# Substitutions in a nanobody directed at a MucBP domain-containing protein

The target, from a MucBP domain-containing protein of Fructilactobacillus: MGPRQRVTASQTIIVHYQDTDGKAIEGLSDKQITGEVGDPYVIDTPDDVPGYKYQKSTIPLQGTFTADQSAVVTYQKNQ

The starting nanobody: QVQLVESGGGLVQPGGSLRLSCAASGFTSSNNLLGWFRQDPGKEREFVAALFTSSGNAAYADSVKGRFTISRDNAKNTLYLQMNNPKPEDTAVYYCARGGYYYINSFKKEDSYWGQGTQVTVSS

A model of the two together, with the target as the first chain:
């Protein structure tokens, strides 16, 4: 058994997209982003989601990877 | 098929400005993670900036924050890098790239698409 190539630890952000009632949004599925500690990240907030408008995120939309975590991105129904 | 074509490189003086363009075509998705990387001869490509085309949400390398701005024009399928106050250290071949959908690190090697590059030279 020979050595495997070097494995750097990766961190994961799970991005959950939901409406203000906590329900899933049709056409906007959850995403997983990965990177090494210190790598930059950016979270998408598509503005072409019919009937919805981006409201907020539980973590900044850009930053650097530090640890595994979740982001909850909330869209508000247009009314 | 995906094509990325950089233009706008050239010689610029320190403290001046230069805008790079990347014409993008052949994408099957309307939302893409697009970015700029740069490379000195004999070194690995260095991340400069990236954005999502649908939102414009962007990230920058620390070395260019406050000086460079990434932007897009979705009607023209064009990505831009506005380089303000360039320094001799910014001299490099600049590449436009498209990453995969699920991984911010997707630019590195696999599942990414790259242009031919455009040379930027900042005079000393």
């Amino acid at each position: 058994m020979g050595p495997r190539q070097r494995v750097t630890a990766s961190q994961t952000i799970i991005v959950h997209y939901q409406d203000t009632d906590g329900k899933a949004i049709e056409g906007l599925s959850d995403k997983q982003i990965t990177g090494e500690v210190g790598d930059p990240y950016v979270i998408d907030t598509p503005d072409d989601v019919p009937g919805y408008k981006y409201q907020k995120s539980t973590i900044p939309l850009q930053g650097t990877f530090t640890a595994d975590q979740s982001a909850v991105v909330t869209y508000q129904k247009n009314q | 098929q995906v094509q990325l074509v950089e233009s706008g490189g050239g010689l610029v003086q320190p403290g001046g400005s230069l805008r790079l363009s990347c014409a993008a075509s052949g994408f099957t998705s309307s939302n893409n993670l697009l970015g700029w990387f740069r490379q000195d001869p004999g070194k690995e490509r260095e991340f400069v900036a990236a954005l999502f085309t649908s939102s414009g949400n962007a990230a920058y390398a620390d070395s260019v924050k406050g000086r460079f701005t990434i932007s897009r024009d979705n009607a023209k399928n064009t990505l831009y890098l506005q380089m303000n106050n360039p320094k001799p250290e910014d001299t490099a071949v600049y590449y436009c790239a498209r990453g995969g959908y699920y991984y911010i690190n997707s630019f590195k090697k696999e599942d990414s698409y790259w242009g031919q590059g455009t040379q930027v030279t900042v005079s000393s």

The site lay mainly along the target's strand residues K31 to G35 and D39 to V42, and the acidic loop from I43 to D47. All structures and binding effects described here were predicted by computer, not measured. Residues are numbered sequentially along each chain, without an antibody numbering scheme.

In the starting design, the binder's second complementarity-determining region (CDR2) faced that loop. Binder F52 rested against target V42, I43 and D44, while S54, S55 and N57 supplied hydrogen bonds, as did N31 of CDR1. In CDR3, Y102 and Y103 lay against target K31 and T34, respectively, and N105 hydrogen-bonded to target D39. Framework residue F47 met target P40.

## 1. S to F at position 29

The first round changed S to F at position 29 in CDR1, where the serine had no stable contact with the target. The predicted effect was positive, and the variant became the best design so far. F29 made no lasting contact either, and binder N31 lost its hydrogen bond to target D44, so the gain had no evident explanation in these contacts.

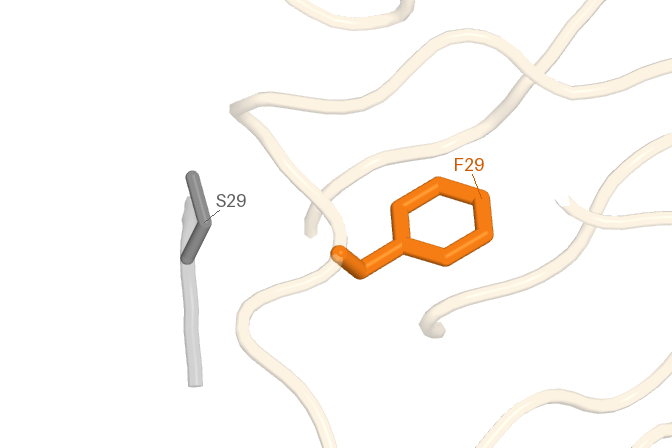
S to F at position 29, with the old binder laid onto the new pose, the old side chain gray and the new one orange; target residues, blue in close-ups, are too distant to appear. Only one of the repeated predictions is pictured each time, with dashes for its possible hydrogen bonds; the text follows the consensus of the predictions, so the two can differ.

## 2. G to R at position 100

With F29 in place, G was changed to R at position 100, a CDR3 residue that did not engage the target. The predicted effect was neutral, and glycine stayed. Although the site carried several acidic groups, the arginine found no steady partner.

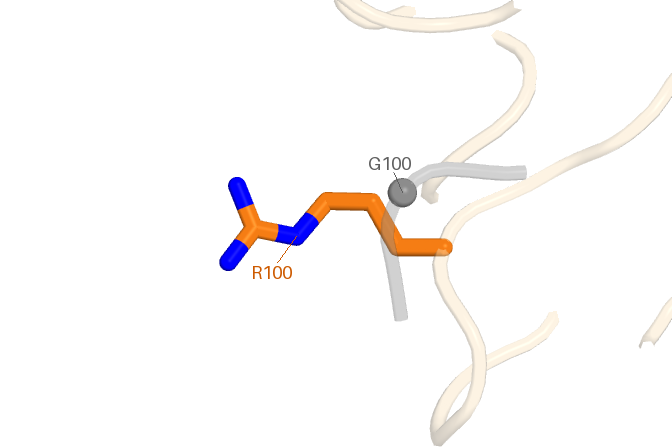
G to R at position 100, with no target residue near enough to draw.

## 3. N to S at position 57

Binder N57 hydrogen-bonded to target T45 and to the backbone of target I43. Changing N to S at position 57 had a strongly negative predicted effect and was rejected. The binder could no longer be placed with confidence. Serine is polar but shorter, and probably could not span the two partners that the amide had reached.

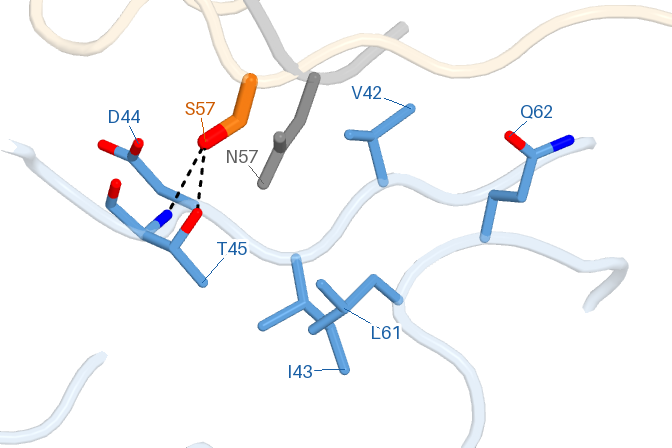
N to S at position 57, beside target V42 to T45, L61 and Q62.

## 4. Y to R at position 102

In CDR3, the substitution of Y to R at position 102 replaced a ring that lay against target K31. The prediction was essentially unchanged, so tyrosine remained. R102 formed a backbone-to-backbone hydrogen bond with target T34, which may have offset the lost packing.

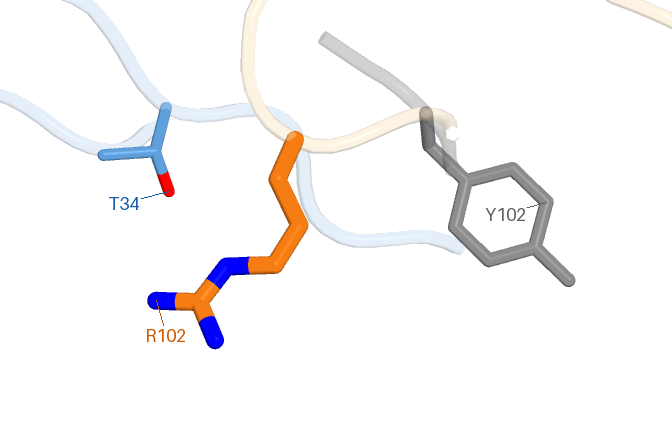
Y to R at position 102 near target T34, with the old binder laid onto the new pose.

## 5. Y to L at position 102

The same neighbour of target K31 was next changed from Y to L at position 102. This had a neutral predicted effect and was not retained. Leucine only grazed target I33, suggesting that the ring's contact with K31 had contributed little.

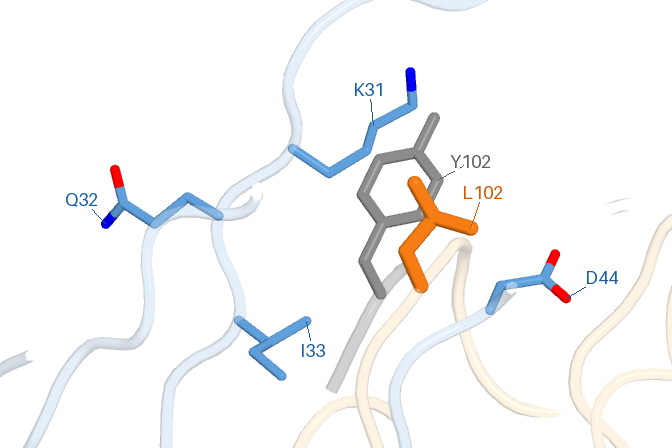
Y to L at position 102, with target K31, Q32, I33 and D44.

## 6. K to Y at position 108

Further along CDR3, K was changed to Y at position 108, where the lysine had no consistent target contact. The predicted effect was neutral, leaving lysine in place. The tyrosine brushed target Q5, outside the main site and probably too lightly to matter.

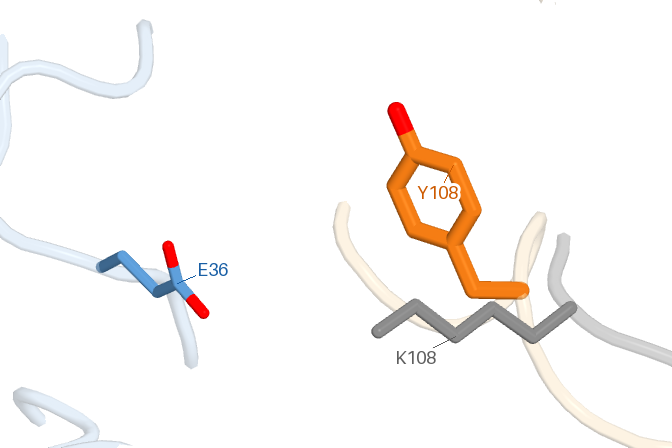
K to Y at position 108, with target E36.

## 7. S to P at position 55

Binder S55 hydrogen-bonded to target D44 and sat against T45. For S to P at position 55, the predicted effect was strongly negative, and serine was kept. No reliable arrangement of the complex emerged. Proline removes the hydroxyl and constrains the backbone with a ring, which may have spoiled a close fit to the target loop.

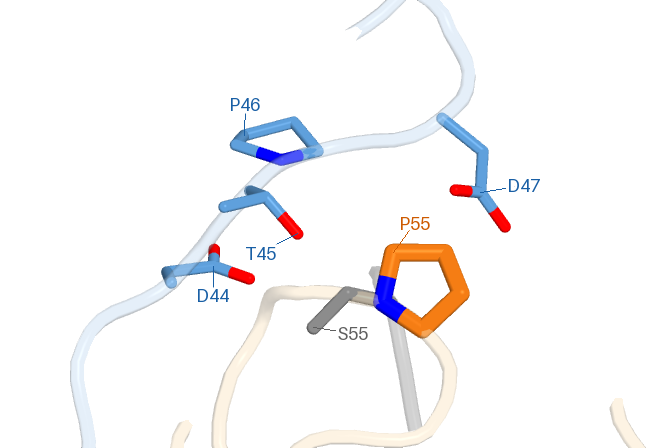
S to P at position 55, with the variant laid onto the earlier design's pose beside target D44 to D47.

## 8. S to V at position 55

This round changed S to V at position 55, again replacing the serine that met target D44 and T45. A large negative predicted effect ruled the variant out. Its placement on the target was uncertain. Valine's branched, nonpolar side chain may have crowded the loop while offering the aspartate no hydrogen bond.

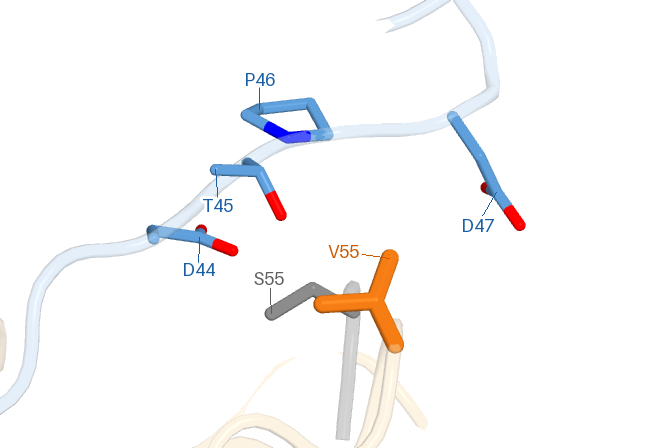
S to V at position 55, with target D44, T45, P46 and D47.

## 9. S to I at position 55

The partner of target D44 and T45 was then changed from S to I at position 55. The predicted effect was sharply negative, and S55 remained. Again the model gave no trustworthy binding geometry. Isoleucine branches at the same carbon as valine and is larger still, so it probably met the same shortage of room.

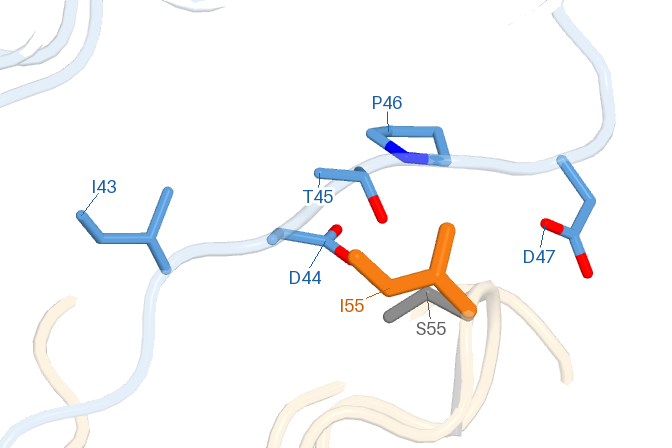
S to I at position 55, with the variant laid onto the earlier design's pose beside target I43 to D47.

## 10. S to L at position 54

In the best design so far, binder S54 hydrogen-bonded to target D44, rested on P46 and shared a backbone-to-backbone hydrogen bond with D47. The substitution of S to L at position 54 was strongly negative in its predicted effect and was discarded. The complex could not be modelled confidently. A hydrophobic side chain plausibly suited this acidic stretch poorly, since it could shield carboxylates from water without bonding to them.

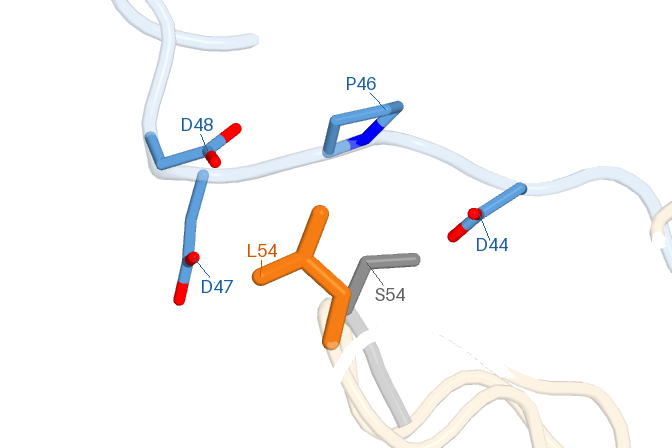
S to L at position 54, with target D44, P46, D47 and D48.

## 11. Y to G at position 101

Changing Y to G at position 101 removed a CDR3 ring that had no persistent contact with the target. The predicted effect was positive, and G101 joined F29 in the best design so far. Glycine likewise made no steady contact. It might have let CDR3 settle more comfortably, but the contacts did not establish a cause.

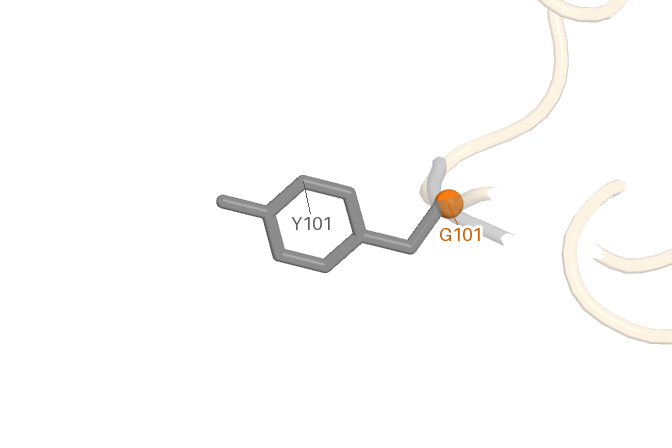
Y to G at position 101, with no target residue close enough to show.

## 12. S to N at position 54

On the design carrying F29 and G101, S was changed to N at position 54, which had contacted target D44, P46 and D47. The predicted effect was neutral, and serine stayed. Asparagine lost the bond to D44 but remained against P46 and hydrogen-bonded to target D48 and the backbone of D47. These polar contacts probably compensated in a way that leucine's side chain could not.

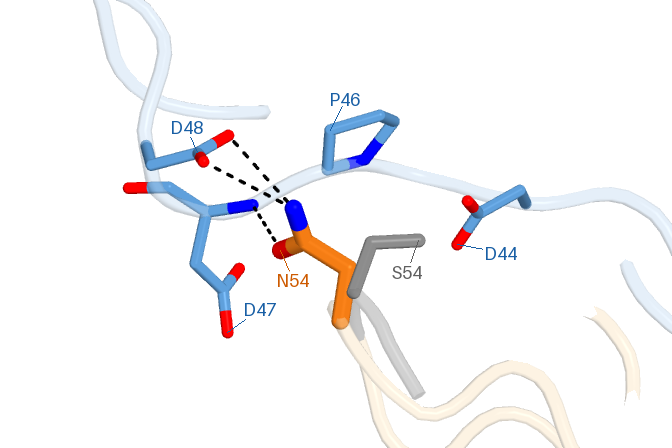
S to N at position 54, with target D44, P46, D47 and D48.

## 13. Y to N at position 102

The substitution of Y to N at position 102 exchanged the ring beside target K31 for a small amide. With a neutral predicted effect, it was not carried forward. N102 made only glancing contact with target K31, Q32 and I33, further suggesting that close packing here was dispensable.

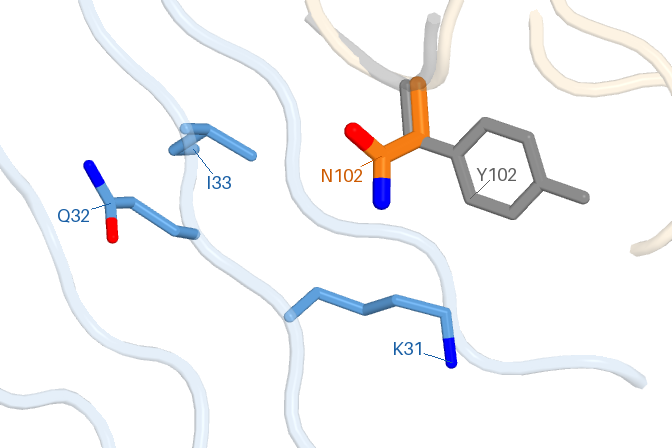
Y to N at position 102, with target K31, Q32 and I33.

## 14. S to V at position 54

Next came S to V at position 54, where serine engaged target D44, P46 and D47. The predicted effect was negative by a wide margin, and the variant was dropped. Valine still lay against P46, but both hydrogen bonds were gone. Taken with leucine and asparagine, this suggested that packing alone was insufficient and that the position needed polar bonds to the loop.

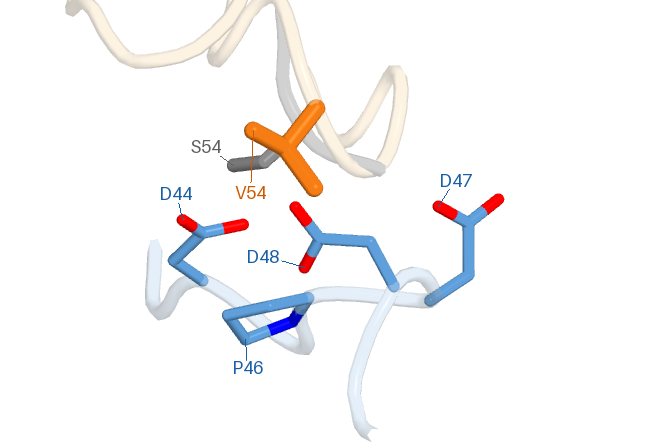
S to V at position 54, with target D44, P46, D47 and D48.

## 15. A to T at position 58

Binder A58 in CDR2 lightly touched target V42 and Q62. Changing A to T at position 58 made no appreciable difference to the prediction, and alanine was retained. Threonine kept the same faint contacts, so its extra atoms apparently found room but no useful partner.

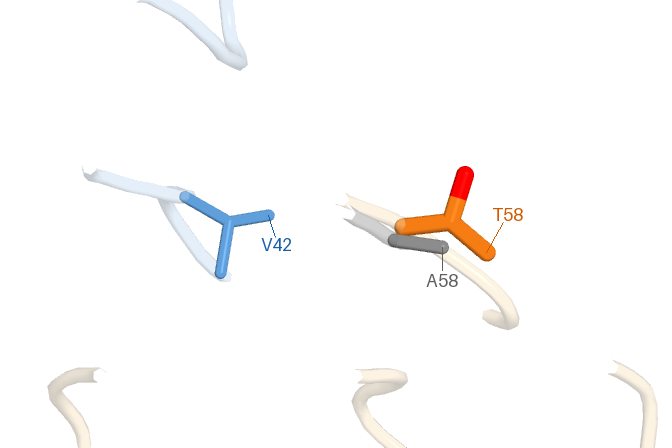
A to T at position 58, with target V42.

## 16. S to T at position 55

The change of S to T at position 55 added a methyl group to the residue contacting target D44 and T45. Its predicted effect was strongly negative, so serine stayed.

Threonine preserved the hydrogen bond to D44 but leaned on target P46 instead of T45. Binder S54 lost its packing against P46 and its backbone bond with target D47, while binder A59 lost its packing against target V42. A hydroxyl was therefore not enough. The likeliest reading of all four substitutions here was that added bulk near the backbone disturbed the seating of CDR2.

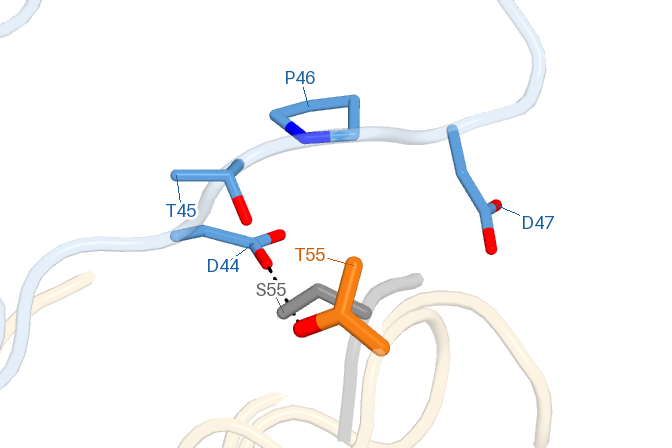
S to T at position 55, with target D44, T45, P46 and D47.

## 17. Y to W at position 102

Changing Y to W at position 102 enlarged the aromatic group resting on target K31. The predicted effect was neutral, and tyrosine was kept. Tryptophan lay against the same lysine, and its additional surface apparently brought no benefit.

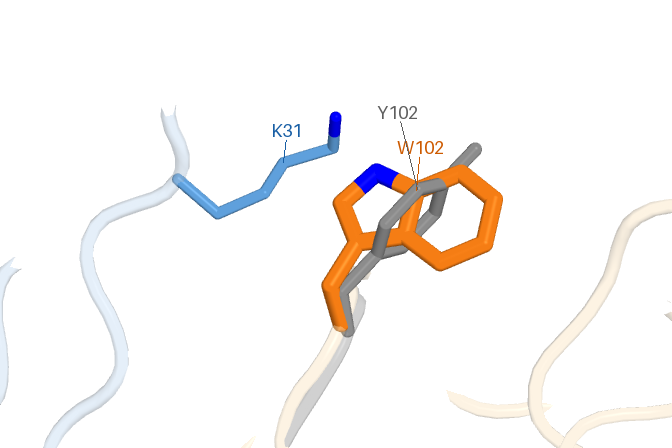
Y to W at position 102, with target K31.

## The resulting design and the target's preferences

The best design overall: QVQLVESGGGLVQPGGSLRLSCAASGFTFSNNLLGWFRQDPGKEREFVAALFTSSGNAAYADSVKGRFTISRDNAKNTLYLQMNNPKPEDTAVYYCARGGGYYINSFKKEDSYWGQGTQVTVSS

It carried S to F at position 29 and Y to G at position 101. Its predicted binding was far better than that of the starting nanobody, and its interface was modelled with confidence. Each substitution helped in its own round, although neither residue steadily contacted the target.

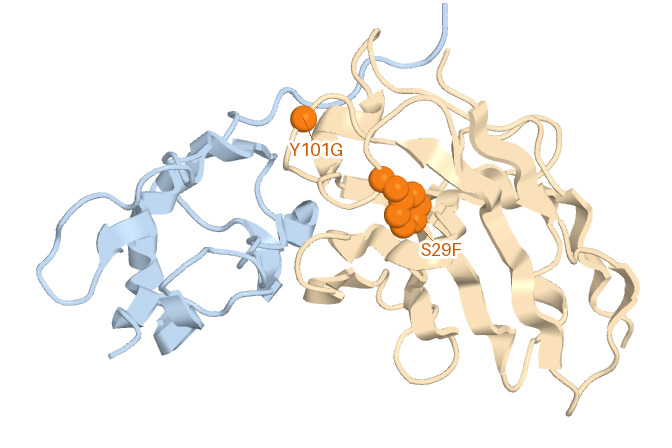
The whole final complex, with the target pale blue, the binder pale orange and the side chains that differ from the start as orange spheres.

The predictions favored a closely fitted, polar CDR2 against the target loop from I43 to D47. At binder position 55 they favored serine, small and able to bond to target D44. Position 54 accepted serine or asparagine, both capable of hydrogen bonding, and position 57 favored asparagine, which reached target T45 and the backbone of I43.

Around this core, binder F47, F52, A59 and I104 packed along target P40 to D44, binder Y103 covered target I33 and T34, and binder N105 bonded to target D39. These positions were never varied, so their preferences remained untested. Position 102 was permissive, accepting aromatic, aliphatic, polar and charged side chains alike.

On these predictions, a design should keep F29 and G101 and preserve the CDR2 hydrogen bonds. It should avoid hydrophobic side chains such as leucine or valine at position 54, proline or branched residues (even threonine) at position 55, and shortening to serine at position 57.